A phenylalanine next to the C-terminus of the target, a bacterial DUF4062 domain-containing protein, pairs with a neighboring leucine to offer a hydrophobic patch to a 72-residue minibinder.

Target sequence: MARPRIFISSTYYDLKYIRSDLDRFVKDQGYESVLNEYGNIPYGNTERLEEYCYKEIDLCDILVAVIGGRFGSEGRDGKYSVSNLELKTAIDKGKQVYIFIDKTVYSEYRTYSVNKDNKKMNYAAVDDSRIYKFIEEVHALPMNNQIQSFESVTDITKYLKEQWAGLFQ

Starting binder: SLKGYSEEELDEMARREAERQTRNMKAQYDRFYAANGGDPSESSVFTPEKQRAFYRSFYNTFFWQAEEQRDR

Structure prediction before any mutation:
């Protein structure tokens, strides 16, 4: 029986302390953690980075997505960030997913939802409204009951600990 | 507590729960597919390949959790 592998998906620079805390939490539960944040990716290797991320997701049992106010690096499509594509890939590959959205971002998403026809809306919680388009897509997915808001990493780790401890309750 | 459970008993528990979770997810996909007019997009189809991957993911995590509860 192989140790469960957990892919932690988020933007790097704005969430690096959350990523670090989640990495420690996952390891403390006895699981393997996977983070795509190693800094020595050679110049011009965006395709190789995406390929490695997709391969790592294929090998994982669970993806934990943390969505904050920064869009991050664009993926190959230009419509989605790399972290968006990681979540989409995990869903498409039939992996367990847990989706956490920053509480301030999620609150402003509700404003976005009722103001979609107003293209001149300025949003304070995000650096790119494509974040809200993606959150809308996530709500339209079959596993949309896996979406939680968070204020701190403790909200995330408490929820995951309860979910993973309660699998056989 | 699962203290005293054999490996075969943990396997049976994990298989049962993985089957249950896979059936629940299939039902969610079926409702989503019907609600969207039968659109066969990649995101709306719970293919046999996705079903097998989902089952294996749940089985692995259920078995690991059961094993940890037994040994705790």

All structures here are computed, and every binding outcome is a prediction from a modeled interface, not a measurement.

That phenylalanine, target Phe168, meets Phe62, Gln65 and Ala66 on the binder's second helix, which also contacts target Gly94, Gln96 and the N-terminus. The first helix covers target Ala140 through Met143. Each mutant is compared with the current lead, initially the starting binder.

## Phe58Thr and Phe62Val

Predicted consequence of Phe58Thr with Phe62Val: weakened binding. In the current lead, binder Phe58 rests on target Gln96, and Phe62 on target Leu167 and Phe168. The mutant has no reliable placement. Shorter, β-branched side chains may cost both packing and helix stability, though the two effects cannot be separated.

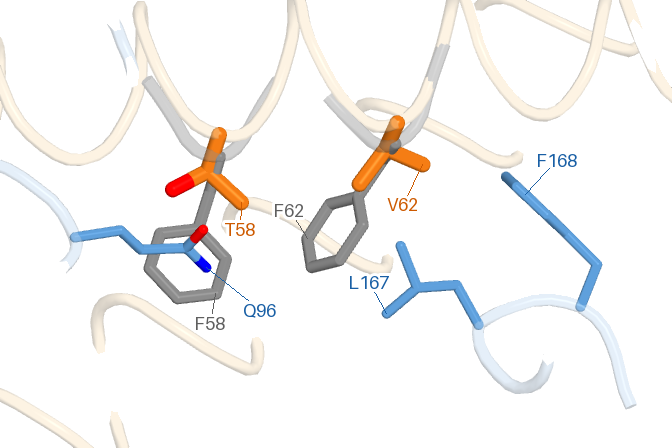
Phe58Thr and Phe62Val near target Gln96, Leu167 and Phe168, with old side chains gray, new ones orange and target residues blue. Throughout, dashed lines are the polar contacts of just the one model drawn; the description keeps to bonds found in a majority of the models.

## Phe63Trp

Note on Phe63Trp: predicted binding goes down. Binder Phe63, on the second helix, lies against target Met1. The larger indole may fit poorly there, but the modeled complex is too uncertain to show this.

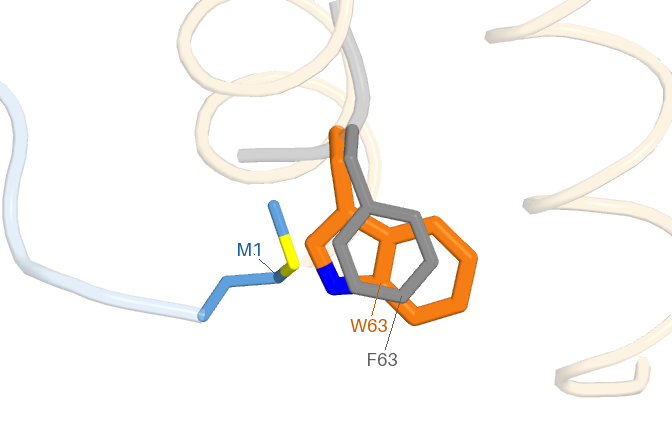
Phe63Trp beside target Met1.

## Phe32Gln and Phe62Trp

What Phe32Gln and Phe62Trp are predicted to do to binding is weaken it. Binder Phe32 covers target Ala140, Leu141 and Pro142, while Phe62 covers the C-terminal patch. Nonpolar contacts on both helices change together and no dependable pose emerges, so neither mutation alone takes the blame.

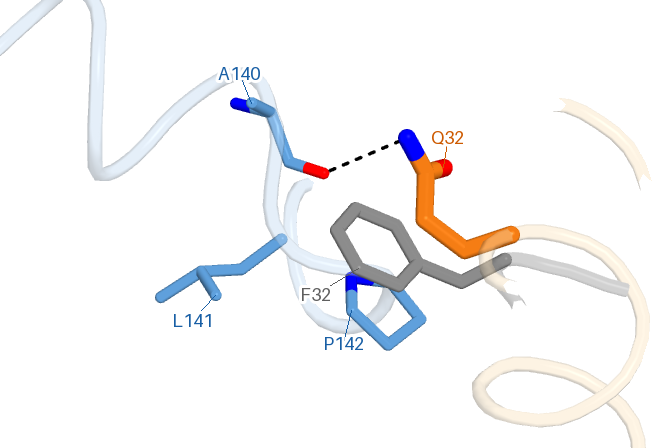
Phe32Gln beside target Ala140, Leu141 and Pro142.

## Phe54Tyr

Within the binder, the Phe54Tyr change decreases predicted affinity for the target. Second-helix Phe54 sits against target Gly94, and their backbones share a hydrogen bond. The mutant docks ambiguously; perhaps the added hydroxyl lacks room or a polar partner.

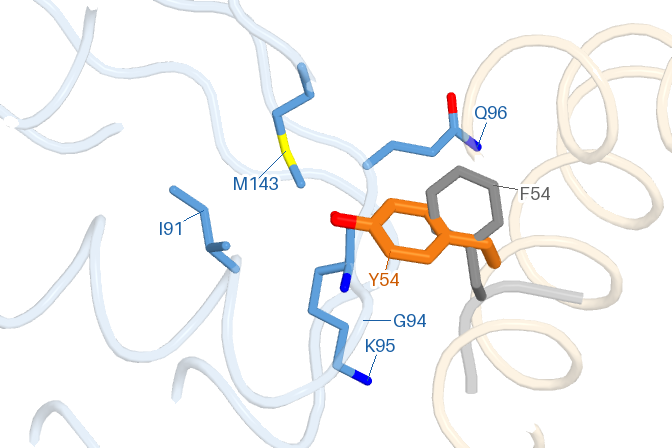
Phe54Tyr among target Ile91, Gly94, Lys95, Gln96 and Met143.

## Tyr29Asp and Glu42Gln

The expected consequence of Tyr29Asp with Glu42Gln is weakened binding. First-helix Tyr29 leans on target Pro142 and Met143, whereas the binder's loop residue Glu42 has no steady partner. Putting a charge against nonpolar residues is a plausible cause, but the mutant's placement is unresolved and neither mutation is tested alone.

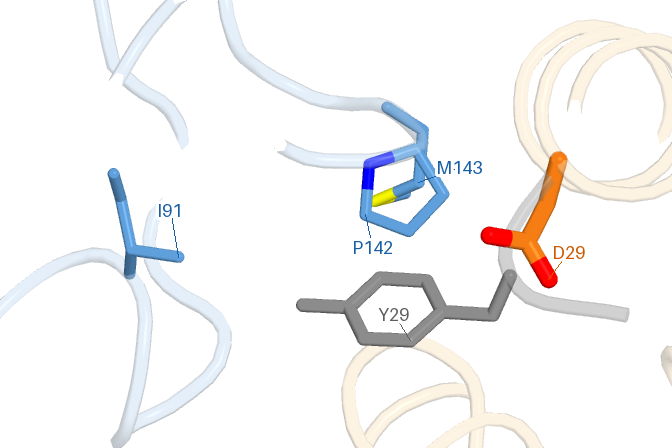
Tyr29Asp near target Ile91, Pro142 and Met143.

## Ala53Val and Phe58Asp

Note on Ala53Val with Phe58Asp: computed binding goes down. On the second helix, Ala53 grazes target Lys93 and Gly94, and Phe58 covers target Gln96. No trustworthy new contacts emerge. Losing the ring may matter, as may the modest helix propensity of both replacements.

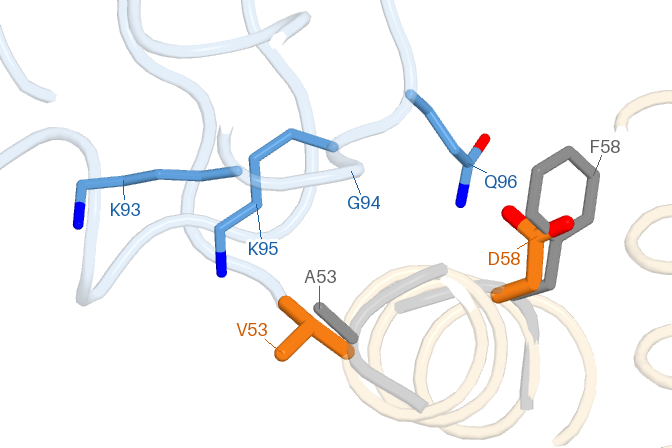
Ala53Val and Phe58Asp, laid onto the current lead's pose, near target Lys93 through Gln96.

## Met13Phe

What Met13Phe does to modeled binding is weaken it. Binder Met13, on the first helix, has no persistent target contact, and the mutant finds no clear pose. The contacts do not explain this result.

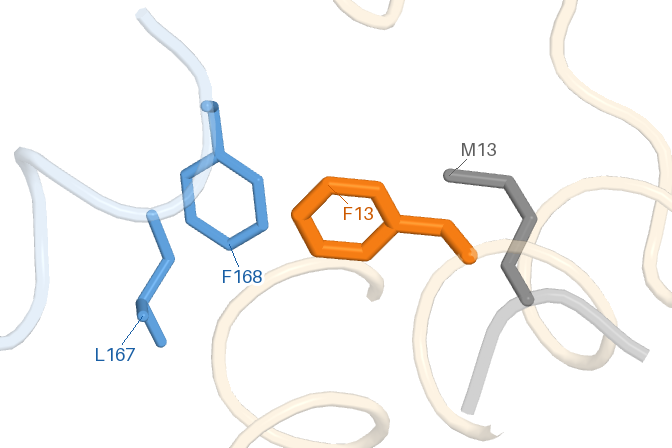
Met13Phe shown with target Leu167 and Phe168.

## Phe58Glu

Within the binder, Phe58Glu decreases expected affinity. The ring against target Gln96 is gone and the docking becomes uncertain. This single mutation agrees with the earlier threonine and aspartate mutants, suggesting that position 58 needs a broad packing surface.

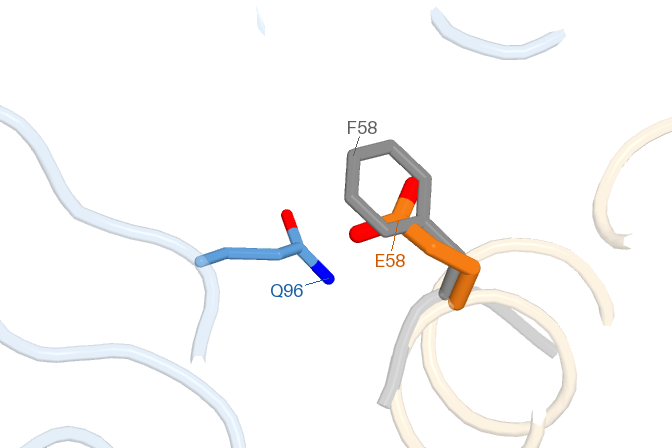
Phe58Glu, laid onto the current lead's pose, beside target Gln96.

## Gln28Phe

Predicted consequence of Gln28Phe: weakened binding. First-helix Gln28 only brushes target Pro142, Met143 and Asn145. The mutant cannot be placed reliably, but a bulky ring without hydrogen-bonding groups may suit this partly polar loop poorly.

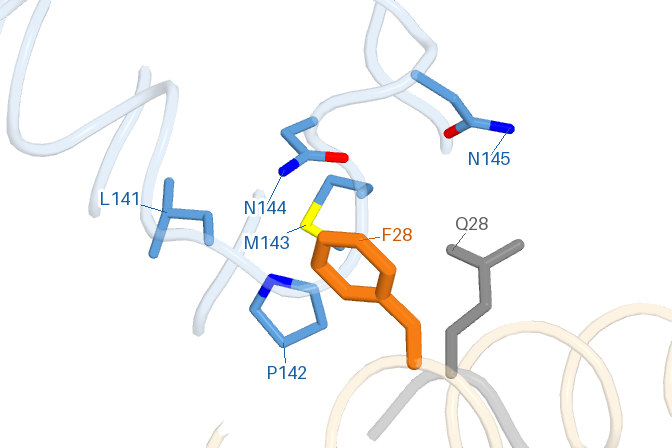
Gln28Phe, laid onto the current lead's pose, along target Leu141 through Asn145.

## Lys50Tyr and Ala53Val

Note on Lys50Tyr with Ala53Val: binding is predicted to go down. Second-helix Lys50 lies against target Asp92, while Ala53 skims target Lys93 and Gly94. Removing a positive charge near aspartate could hurt, although the new pose is uncertain and valine may contribute. The starting binder remains the current lead.

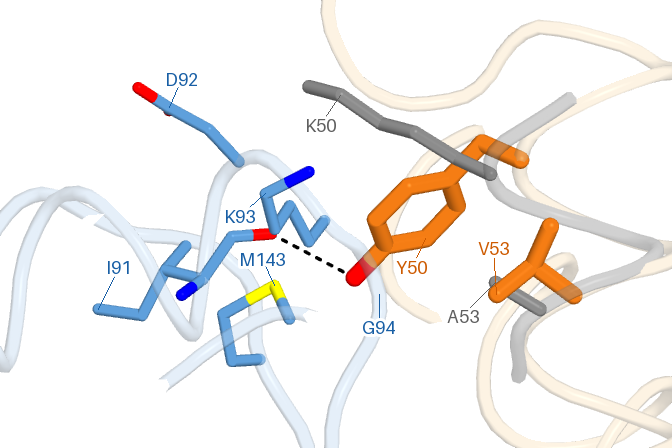
Lys50Tyr and Ala53Val near target Ile91 through Gly94 and Met143.

## Phe32Thr

What Phe32Thr does to predicted binding is leave it about as is. Binder Thr32 keeps the contact with target Pro142 but gives up Ala140 and Leu141, so the full ring appears dispensable. The mutation is not carried forward.

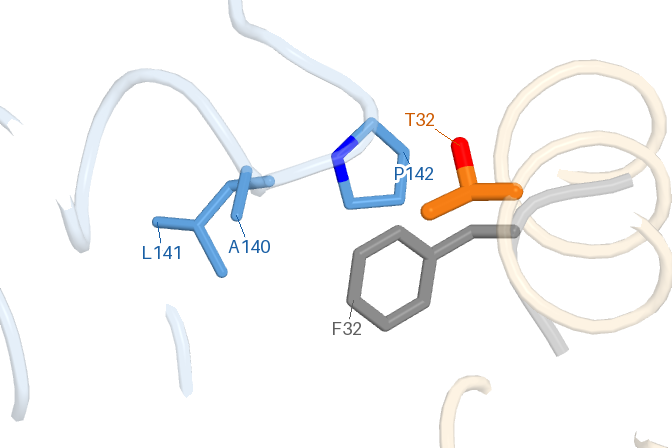
Phe32Thr beside target Ala140, Leu141 and Pro142.

## Ala53Asn

Within the binder, the Ala53Asn change greatly increases predicted affinity. Where alanine hardly reaches the target, the asparagine amide hydrogen-bonds to the backbone of target Lys93. Further hydrogen bonds appear from binder Gln28 to the target Pro142 backbone, binder Ser43 to target Asp92, and binder Trp64 to the target Gly30 backbone. The new anchor may help seat the whole interface. This mutant becomes the current lead.

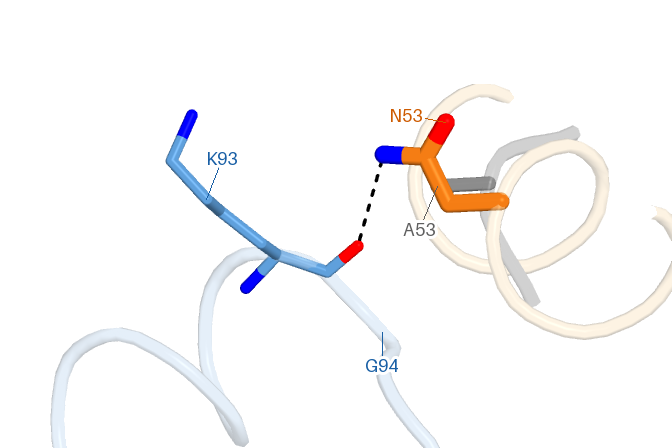
Ala53Asn beside target Lys93 and Gly94.

## Trp64Phe and Glu68Arg

The computed consequence of Trp64Phe with Glu68Arg is strengthened binding. Late in the second helix, Trp64 touches target Met1 through Pro4 and Tyr31, and hydrogen-bonds to Gly30. Phe64 loses that bond but fits against target Arg3, Pro4, Gly30 and Tyr31. Binder Glu68 has no steady partner, whereas Arg68 reaches target Gln29 and hydrogen-bonds to its backbone.

That longer donor may offset the losses, which include binder Tyr59 leaving target Met1, but credit cannot be divided. Both mutations join the current lead.

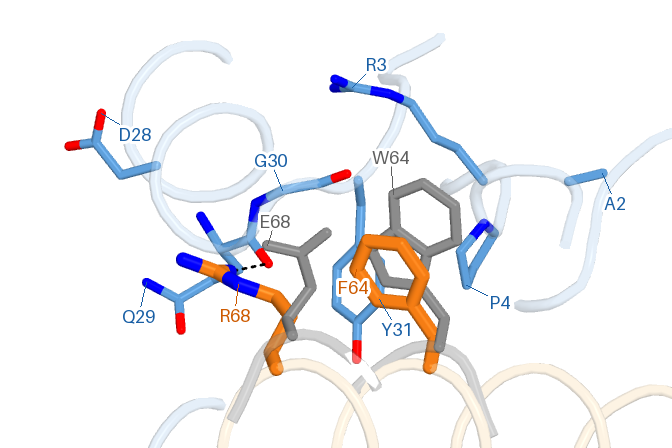
Trp64Phe and Glu68Arg near target Ala2 through Pro4 and Asp28 through Tyr31.

## Gln28Arg and Phe32Gln

Note on Gln28Arg with Phe32Gln: expected binding goes down. Binder Arg28 keeps the bond to the target Pro142 backbone, trades a hydrogen bond with Asn145 for one with Asn144, and lies against Pro142 and Asn145. Binder Gln32 still touches target Pro142 and bonds to the Ala140 backbone, but loses the ring's packing against Ala140 and Leu141. The new polar contacts may not repay the cost of shedding water. Neither mutation is kept.

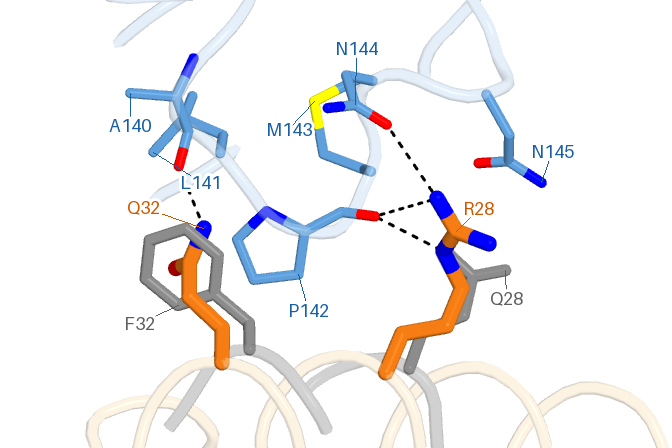
Gln28Arg and Phe32Gln along target Ala140 through Asn145.

## Phe58Trp and Gln65Leu

What Phe58Trp and Gln65Leu do to predicted binding is strengthen it. Binder Trp58 retains target Gln96 and extends to Leu167. Binder Leu65 gives up glutamine's hydrogen bond and packing with target Tyr31, keeps Phe168 and adds Trp164. Elsewhere, binder Phe54 gains target Lys95 and Tyr59 regains Met1, while binder Thr61 loses target Pro4 and Ile62. Fuller coverage of the hydrophobic patch probably explains the pair's gain, and both are kept.

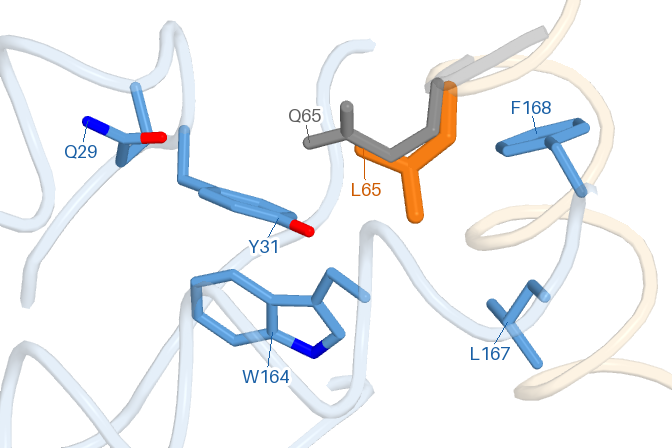
Gln65Leu among target Gln29, Tyr31, Trp164, Leu167 and Phe168.

## What the predictions favor

The best design carries Ala53Asn, Phe58Trp, Trp64Phe, Gln65Leu and Glu68Arg, and is predicted to bind far better than the starting binder.

Final binder: SLKGYSEEELDEMARREAERQTRNMKAQYDRFYAANGGDPSESSVFTPEKQRNFYRSWYNTFFFLAERQRDR

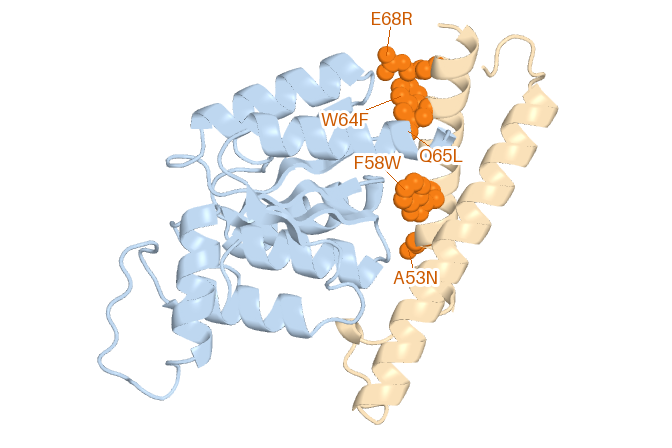
The final complex, with the target pale blue, the binder pale orange and the mutated side chains as orange spheres.

The predictions favor hydrophobic cover over target Trp164, Leu167 and Phe168, supplied by an aromatic residue at binder position 58, phenylalanine at 62 and leucine at 65. Phenylalanines at 54, 63 and 64 extend the packing, and binder Tyr29 covers target Pro142 and Met143. Position 32 tolerates threonine.

Around this packing, they favor side chains that donate hydrogen bonds to the target backbone: above all Asn53, accompanied by Gln28 and Arg68. Binder Ser57, Asn60 and Thr61, never mutated here, maintain bonds with target Asp61 and Gln96. Support for Trp58, Phe64, Leu65 and Arg68 comes only from paired mutations.

The predictions disfavor glutamate at binder position 58, larger side chains at 54 and 63, and phenylalanine at 13 or 28. Paired mutants also caution, less firmly, against small polar residues at 58, replacing Tyr29, Lys50 or Phe62, and introducing Arg28, Gln32 or Val53.